# Fitting a helical minibinder to a DUF6950 protein

The site on the DUF6950 domain-containing protein from Rhodospirillales bacterium 39-66-50 posed a problem of mixed chemistry. Aliphatic and aromatic groups lay among acidic and basic side chains, spread over helices, strands and loops. A binder had to cover nonpolar surface while leaving nearby polar groups with either water or a partner.

All structures and outcomes here were computed, so experiments might show different effects on binding.

Target sequence: MRRIEGWERRFADYLLARKDIPFEWGANDCATFMFGAVATITGQAMRPVTWSSALEAARVIEADGGLGNAACAPLGRPSQNWREIRRGDVATIDQDGRPAICVCTGQTLCGPGPNGLEHLPLDRAINVWKVG

Starting minibinder, 64 residues in three helices: MPRHEMDPEELAEFRRLARRFGGSDEGLKLYQIAQALRFARNPEEEREVRAILRRVLRELRAEL

Predicted starting complex, target first:
Amino acid sequence: MRRIEGWERRFADYLLARKDIPFEWGANDCATFMFGAVATITGQAMRPVTWSSALEAARVIEADGGLGNAACAPLGRPSQNWREIRRGDVATIDQDGRPAICVCTGQTLCGPGPNGLEHLPLDRAINVWKVG
Amino acid sequence: MPRHEMDPEELAEFRRLARRFGGSDEGLKLYQIAQALRFARNPEEEREVRAILRRVLRELRAEL
């Protein structure tokens, strides 16, 4: 999988557009946010998310993984060295028993929170997937 | 919104299996469901998502 030409500006615009957008199942949740970031960086269309609640999302994810489309399939061999993470890469974290999936901004790991994007230090990444 | 967390037993099992499965599709599934539990909006939804989380933990444990 490769990053498309101009991905840097596209990704910056993607993050800016979502800076103050709160978490919302189906519209701007952890999976939707990550899928959109990967699609922005690689140009690969993502499978539409069809859930509107935590329960609906959990049911879909249990049944088919939620990440089963081609854009997320290359995440099969992660690094566990957070120093390898780059802007646009995907990471998992475990913030004091609170797991999450995040996207790297270059300086932080980010994901949607109640009042917009929330940010954590890069050294909190457990698994890192190169995007492109 | 309410925040719901894994209890100590669930967390210990989550961490063990997440480490074993790592960044595989199964590991990502586990992270996504655990994250969904955090964002359940009411006690009924929390209970049902927790049941799904526990089922996935049992299924992954059985694969070992």

In each round, a script made one change to the template, meaning the best binder design up to that point.

## Round 1: Ile33 to Leu

Ile33, in the binder's second helix, lay against target Ile61 and Glu62. For its change to Leu, the predicted call was improved binding relative to the starting design.

Leu33 kept target Ile61 and traded Glu62 for Ala58. Leucine branches farther from the backbone, which probably suited both the helix and the reach to this nonpolar patch. The variant became the template.

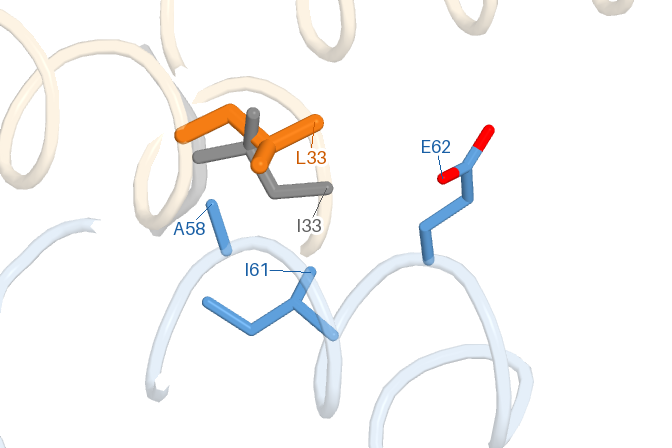
Ile33 to Leu, with the old side chain in gray, the new one in orange, and target Ala58, Ile61 and Glu62 in blue. These views use one predicted model apiece and draw its polar contacts as dashes; the text counts only contacts that most of the models share.

## Round 2: Gly23 to Asp

Gly23, in the loop after the binder's first helix, only grazed target Pro78, Asn127 and Trp129. Once Asp was introduced, the modelled interaction weakened.

Asp23 settled against target Pro78, while binder Lys29 lost target Gly65 and binder Phe39 lost target Pro114. Proline offers nothing to a carboxylate, and the loop may also have needed glycine's flexibility. Gly23 stayed.

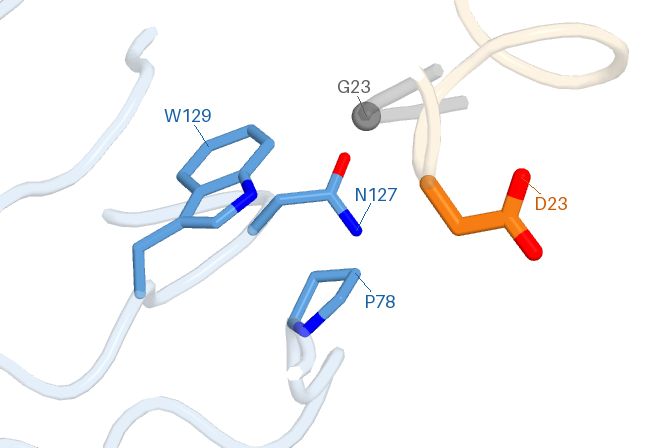
Gly23 to Asp, near target Pro78, Asn127 and Trp129.

## Round 3: Arg38 to Phe

Arg38, in the binder's second helix, formed a salt bridge with target Glu118 but also sat near the positive charge of target Arg98. Under the change to Phe, predicted affinity moved downward.

Phe38 rested on target Arg98, with both the repulsion and the salt bridge gone. The ion pair was apparently worth more than the ring contact and the relief of repulsion together, and the change was dropped.

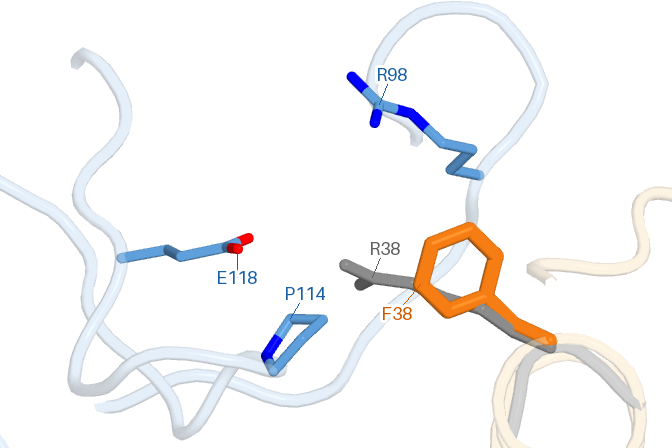
Arg38 to Phe, with target Arg98, Pro114 and Glu118.

## Round 4: Ile52 to Gln

Ile52, in the binder's third helix, covered target Ala58, Arg59 and Glu62. With Gln in its place, computed affinity stood greatly diminished versus the template.

The variant could not be placed reliably on the target, so its contacts were unknown. A polar amide plausibly made a poor substitute for a hydrocarbon enclosed between helices. The template kept Ile52.

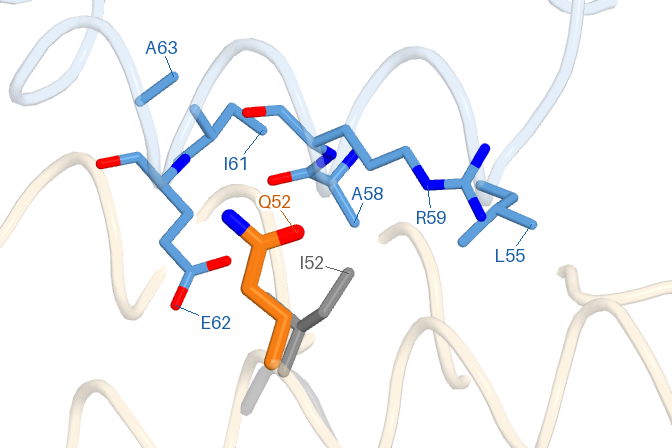
Ile52 to Gln, overlaid on the template's pose beside target Ala58, Arg59 and Glu62.

## Round 5: Gln35 to Glu

Gln35, in the binder's second helix, touched target Cys30 and Ala100. On this prediction, changing it to Glu made binding about the same.

Glu35 held target Cys30 and met Phe23 instead of Ala100. The similar size of the two side chains may have mattered more than the added charge. The change was not carried forward.

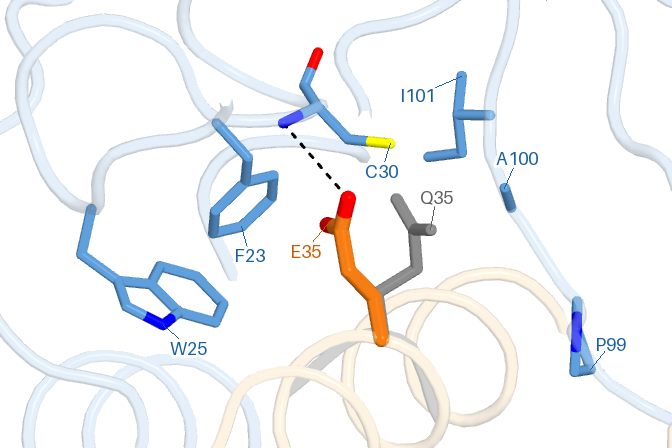
Gln35 to Glu, among target Phe23, Cys30 and Ala100.

## Round 6: Arg38 to Lys

Binder Arg38, paired with target Glu118 and close to target Arg98, was changed to Lys, another cation. The Lys variant was a weaker predicted binder than the template.

Lys38 found no lasting partner, and a new hydrogen bond from binder Asp25 to the backbone of target Asn69 did not compensate. Since Phe and Lys both lost the salt bridge, arginine's reach and broad guanidinium group probably mattered beyond charge alone. Arg38 remained.

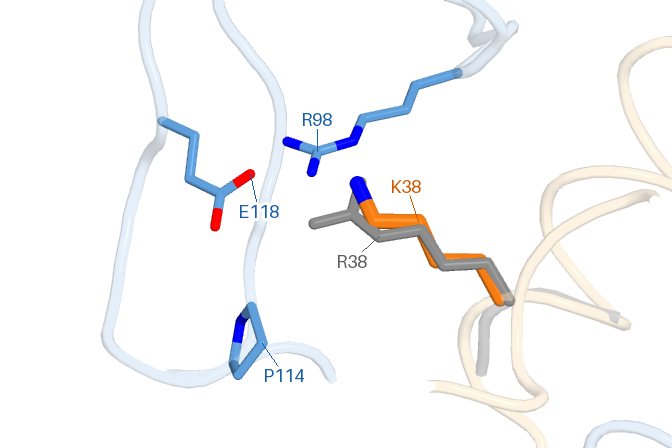
Arg38 to Lys, with target Arg98, Pro114 and Glu118.

## Round 7: Arg15 to Glu

Arg15, in the binder's first helix, made a salt bridge with target Asp94. The computed verdict on changing it to Glu was weakened binding.

Glu15 put a negative charge beside that same aspartate. Turning attraction into repulsion was the likely cost, and the template kept Arg15.

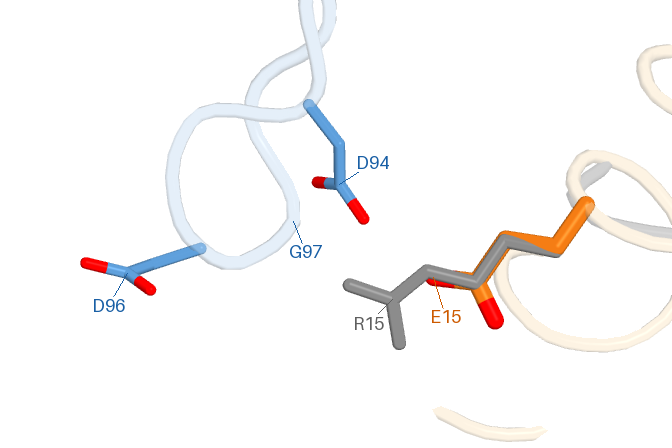
Arg15 to Glu, facing target Asp94, Asp96 and Gly97.

## Round 8: Met6 to Val

Met6, in the binder's opening loop, leaned on target Pro99. Once Val was introduced, the predicted interaction persisted at about the same strength.

Val6 had no consistent contact, and the binder shifted. Its first helix lost target Gly97, Pro99 and the Asp94 salt bridge, while binder Asp25 hydrogen-bonded to target Asn127 and binder Leu28 reached target Asp94 and Ile126. These gains may have offset the losses. The template was unchanged.

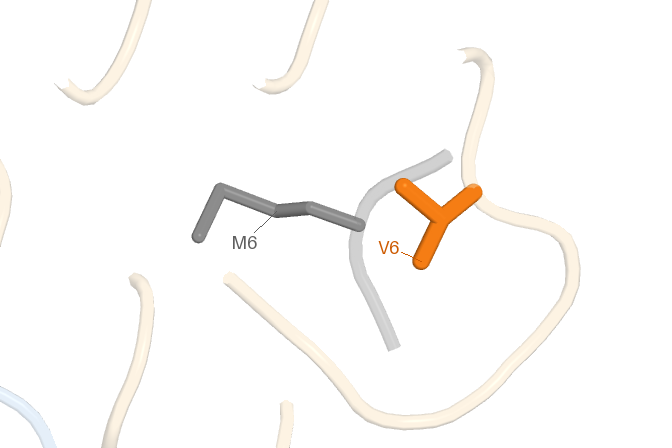
Met6 to Val, with the old binder superimposed on the new pose and no target residue near enough to draw.

## Round 9: Tyr31 to Val

Tyr31, in the binder's second helix, lay across target Thr92 and Pro99. Under the change to Val, modelled affinity hardly moved.

Val31 retained both contacts and added target Ala100. A smaller nonpolar group seemed sufficient, suggesting that neither the ring nor its hydroxyl was essential. With no clear gain, Tyr31 stayed.

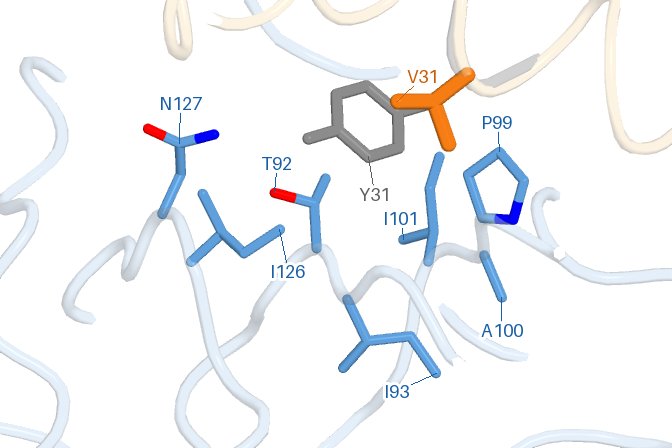
Tyr31 to Val, against target Thr92, Pro99 and Ala100.

## Round 10: Ala36 to Arg

Ala36, in the binder's second helix, set its methyl group against target Trp25. The change to Arg left predicted affinity far below the template's.

No dependable bound arrangement emerged. The likeliest reading was that a long, charged side chain could not fit where the helix approached the tryptophan so closely. The change was discarded.

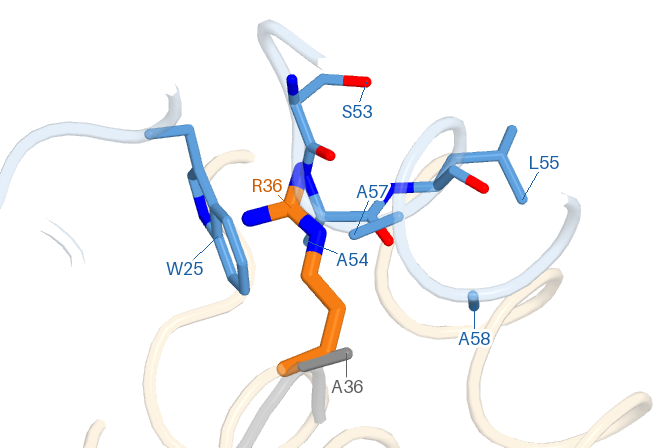
Ala36 to Arg, overlaid on the template's pose near target Trp25, Ala54 and Ala57.

## Round 11: Leu33 to Met

Binder Leu33, adopted in round 1, contacted target Ala58 and Ile61. By this prediction, Met made binding little different.

Met33 kept both contacts and added target Glu62, and binder Gln35 gained a hydrogen bond to the backbone of target Pro99. Leu and Met both reached target Ala58 and both lack isoleucine's branch next to the backbone, which could explain their similar standing. Leu33 was retained.

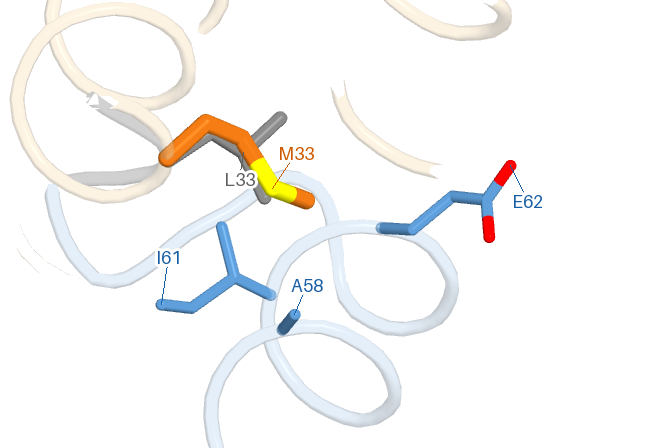
Leu33 to Met, beside target Ala58, Ile61 and Glu62.

## Round 12: Gln35 to Met

Binder Gln35, next to target Cys30 and Ala100, was changed to Met. This variant was about level with the template in computed binding.

Met35 kept those neighbors and added target Ile101, while binder Phe39 lost target Pro114. Amide, carboxylate and thioether had now fared alike, so the position appeared to accept varied chemistry at this length. Gln35 stayed.

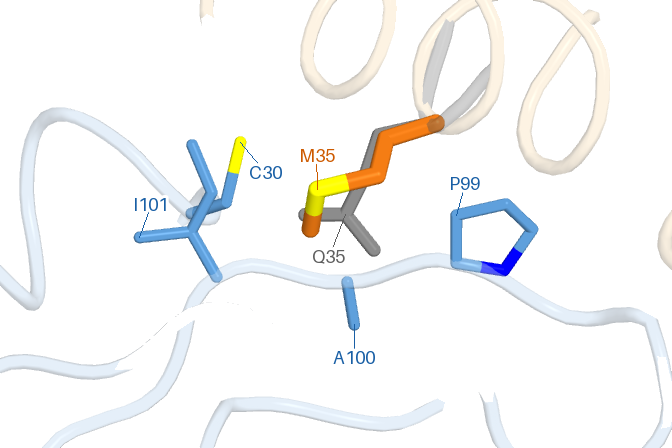
Gln35 to Met, with target Cys30, Pro99, Ala100 and Ile101.

## Round 13: Phe39 to Leu

Phe39, late in the binder's second helix, nestled among target Phe23, Trp25 and Pro114, with a backbone hydrogen bond to that tryptophan. For the change to Leu, the predicted call was sharply weakened binding.

Leu39 still touched both target rings but lost the proline and the hydrogen bond. The salt bridge from binder Arg38 to target Glu118 also disappeared. The broad phenyl ring probably filled this aromatic corner and positioned the neighboring polar contacts. Phe39 was kept.

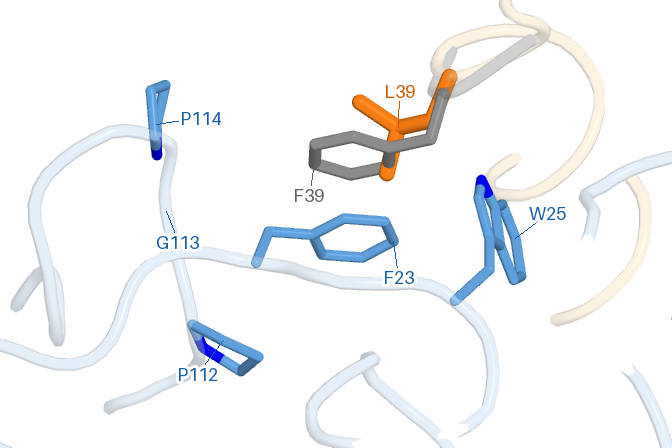
Phe39 to Leu, among target Phe23, Trp25 and Pro114.

## Round 14: Phe14 to Trp

Phe14, in the binder's first helix, rested on target Pro99. Once Trp was introduced, the modelled interaction strengthened.

Trp14 touched the same proline, and binder Gln35 gained a hydrogen bond to its backbone. That bond had appeared without benefit in round 11, so the contacts did not fully explain the result. The larger indole may have covered the proline ring better. This variant, carrying Leu33 and Trp14, became the template.

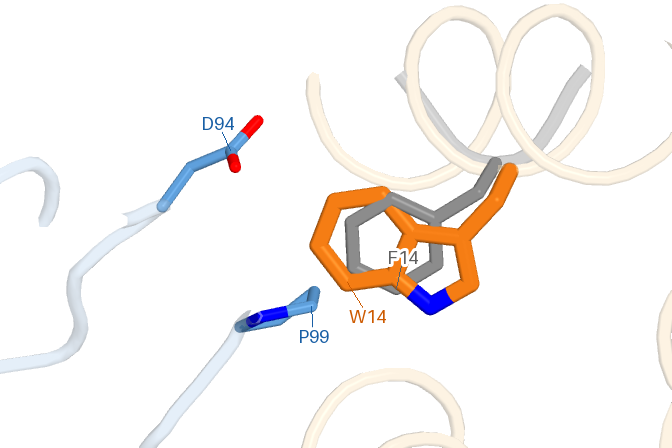
Phe14 to Trp, near target Asp94 and Pro99.

## Round 15: Val49 to Leu

Val49, in the binder's third helix, fitted against target Ala54, Leu55 and Ala58. Under the change to Leu, predicted affinity fell steeply.

Leu49 lost target Ala58. Binder Gln35 also gave up target Ala100 and its hydrogen bond to Pro99, meeting target Phe23 and Trp25 instead. Extra bulk in a snug helix contact probably disturbed the packing beyond it. Val49 remained.

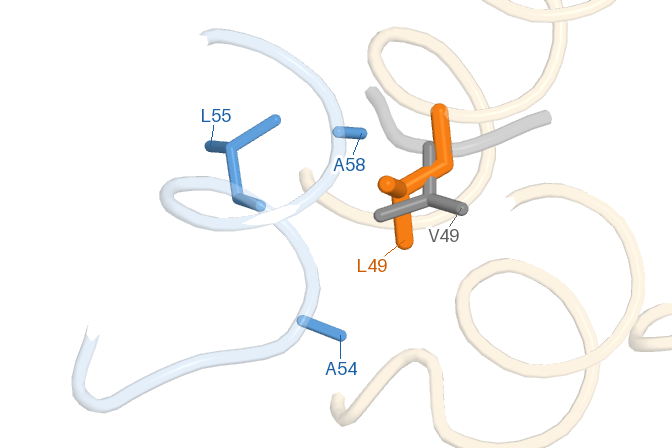
Val49 to Leu, against target Ala54, Leu55 and Ala58.

## Round 16: Tyr31 to Asn

In this template, binder Tyr31 touched target Thr92, Pro99 and Ile101. With Asn there, computed affinity stood far lower.

Asn31 only brushed target Ile93 and Ala100, and the pose shifted. Binder Met6 and Trp14 came off target Pro99, and binder Leu11 left target Gly97. Because Val had been tolerated on the earlier template, the loss of nonpolar character was a likelier cause than the smaller size. The change was dropped.

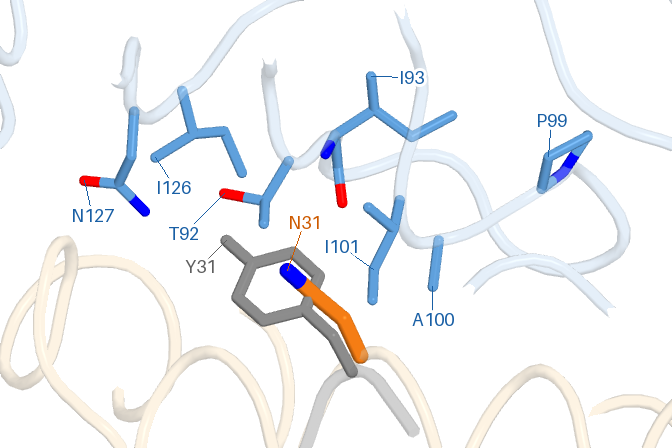
Tyr31 to Asn, with target Thr92, Ile93, Pro99, Ala100 and Ile101.

## Round 17: Gly27 to Glu

Gly27, early in the binder's second helix, had no persistent contact with the target. On this prediction, changing it to Glu made binding much weaker.

Glu27 hydrogen-bonded to target Thr92 and Asn127, but binder Gly23 lost its backbone bond to that asparagine and binder Asp25 left target Asn69. Crowding and the removal of water from a carboxylate may have cost more than the new bonds returned. Gly27 stayed.

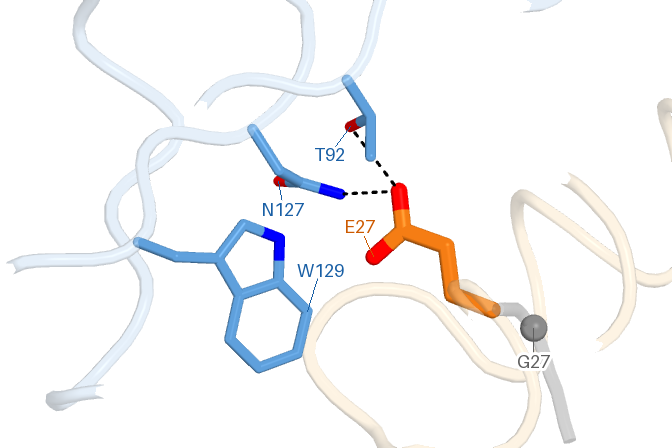
Gly27 to Glu, near target Thr92, Asn127 and Trp129.

## What the predictions favored

The best design was the template from round 14, which combined Ile33 to Leu with Phe14 to Trp. It was predicted to bind better than the start, and its interface was modelled with confidence.

Final sequence: MPRHEMDPEELAEWRRLARRFGGSDEGLKLYQLAQALRFARNPEEEREVRAILRRVLRELRAEL

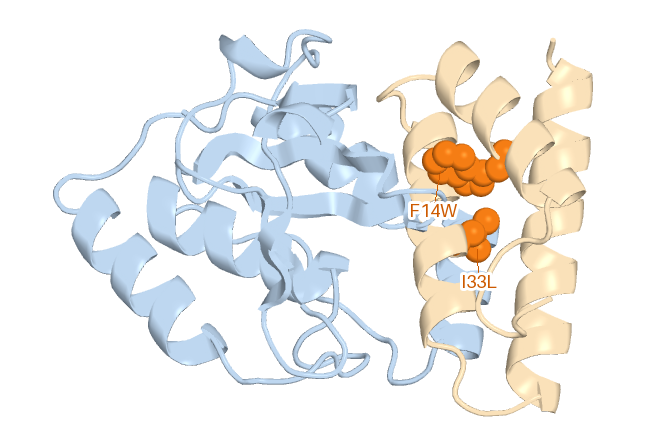
The whole final complex, with the target in pale blue, the binder in pale orange, and binder Trp14 and Leu33 as orange spheres.

Along the target helix bearing Ala54, Ala58 and Ile61, the predictions favored closely fitted nonpolar binder side chains: Leu or Met at 33, Val at 49 and Ile at 52. Beside target Trp25, they favored a small Ala at binder position 36 and an aromatic Phe at 39. Around target Pro99, they preferred Trp at binder position 14 and nonpolar surface at 31, from either Tyr or Val. Arginines at binder positions 15 and 38 suited target Asp94 and Glu118, respectively. Binder positions 6 and 35 tolerated the alternatives tried, although Val6 shifted the pose.

The largest predicted losses marked what to avoid in the binder: polar amides at 31 or 52, a bulkier residue at 49, large charged residues at 27 or 36, and removal of the ring at 39. Asp in place of Gly23 carried a smaller penalty. Overall, the predictions favored matching each side chain to the space and polarity available over simply adding contacts.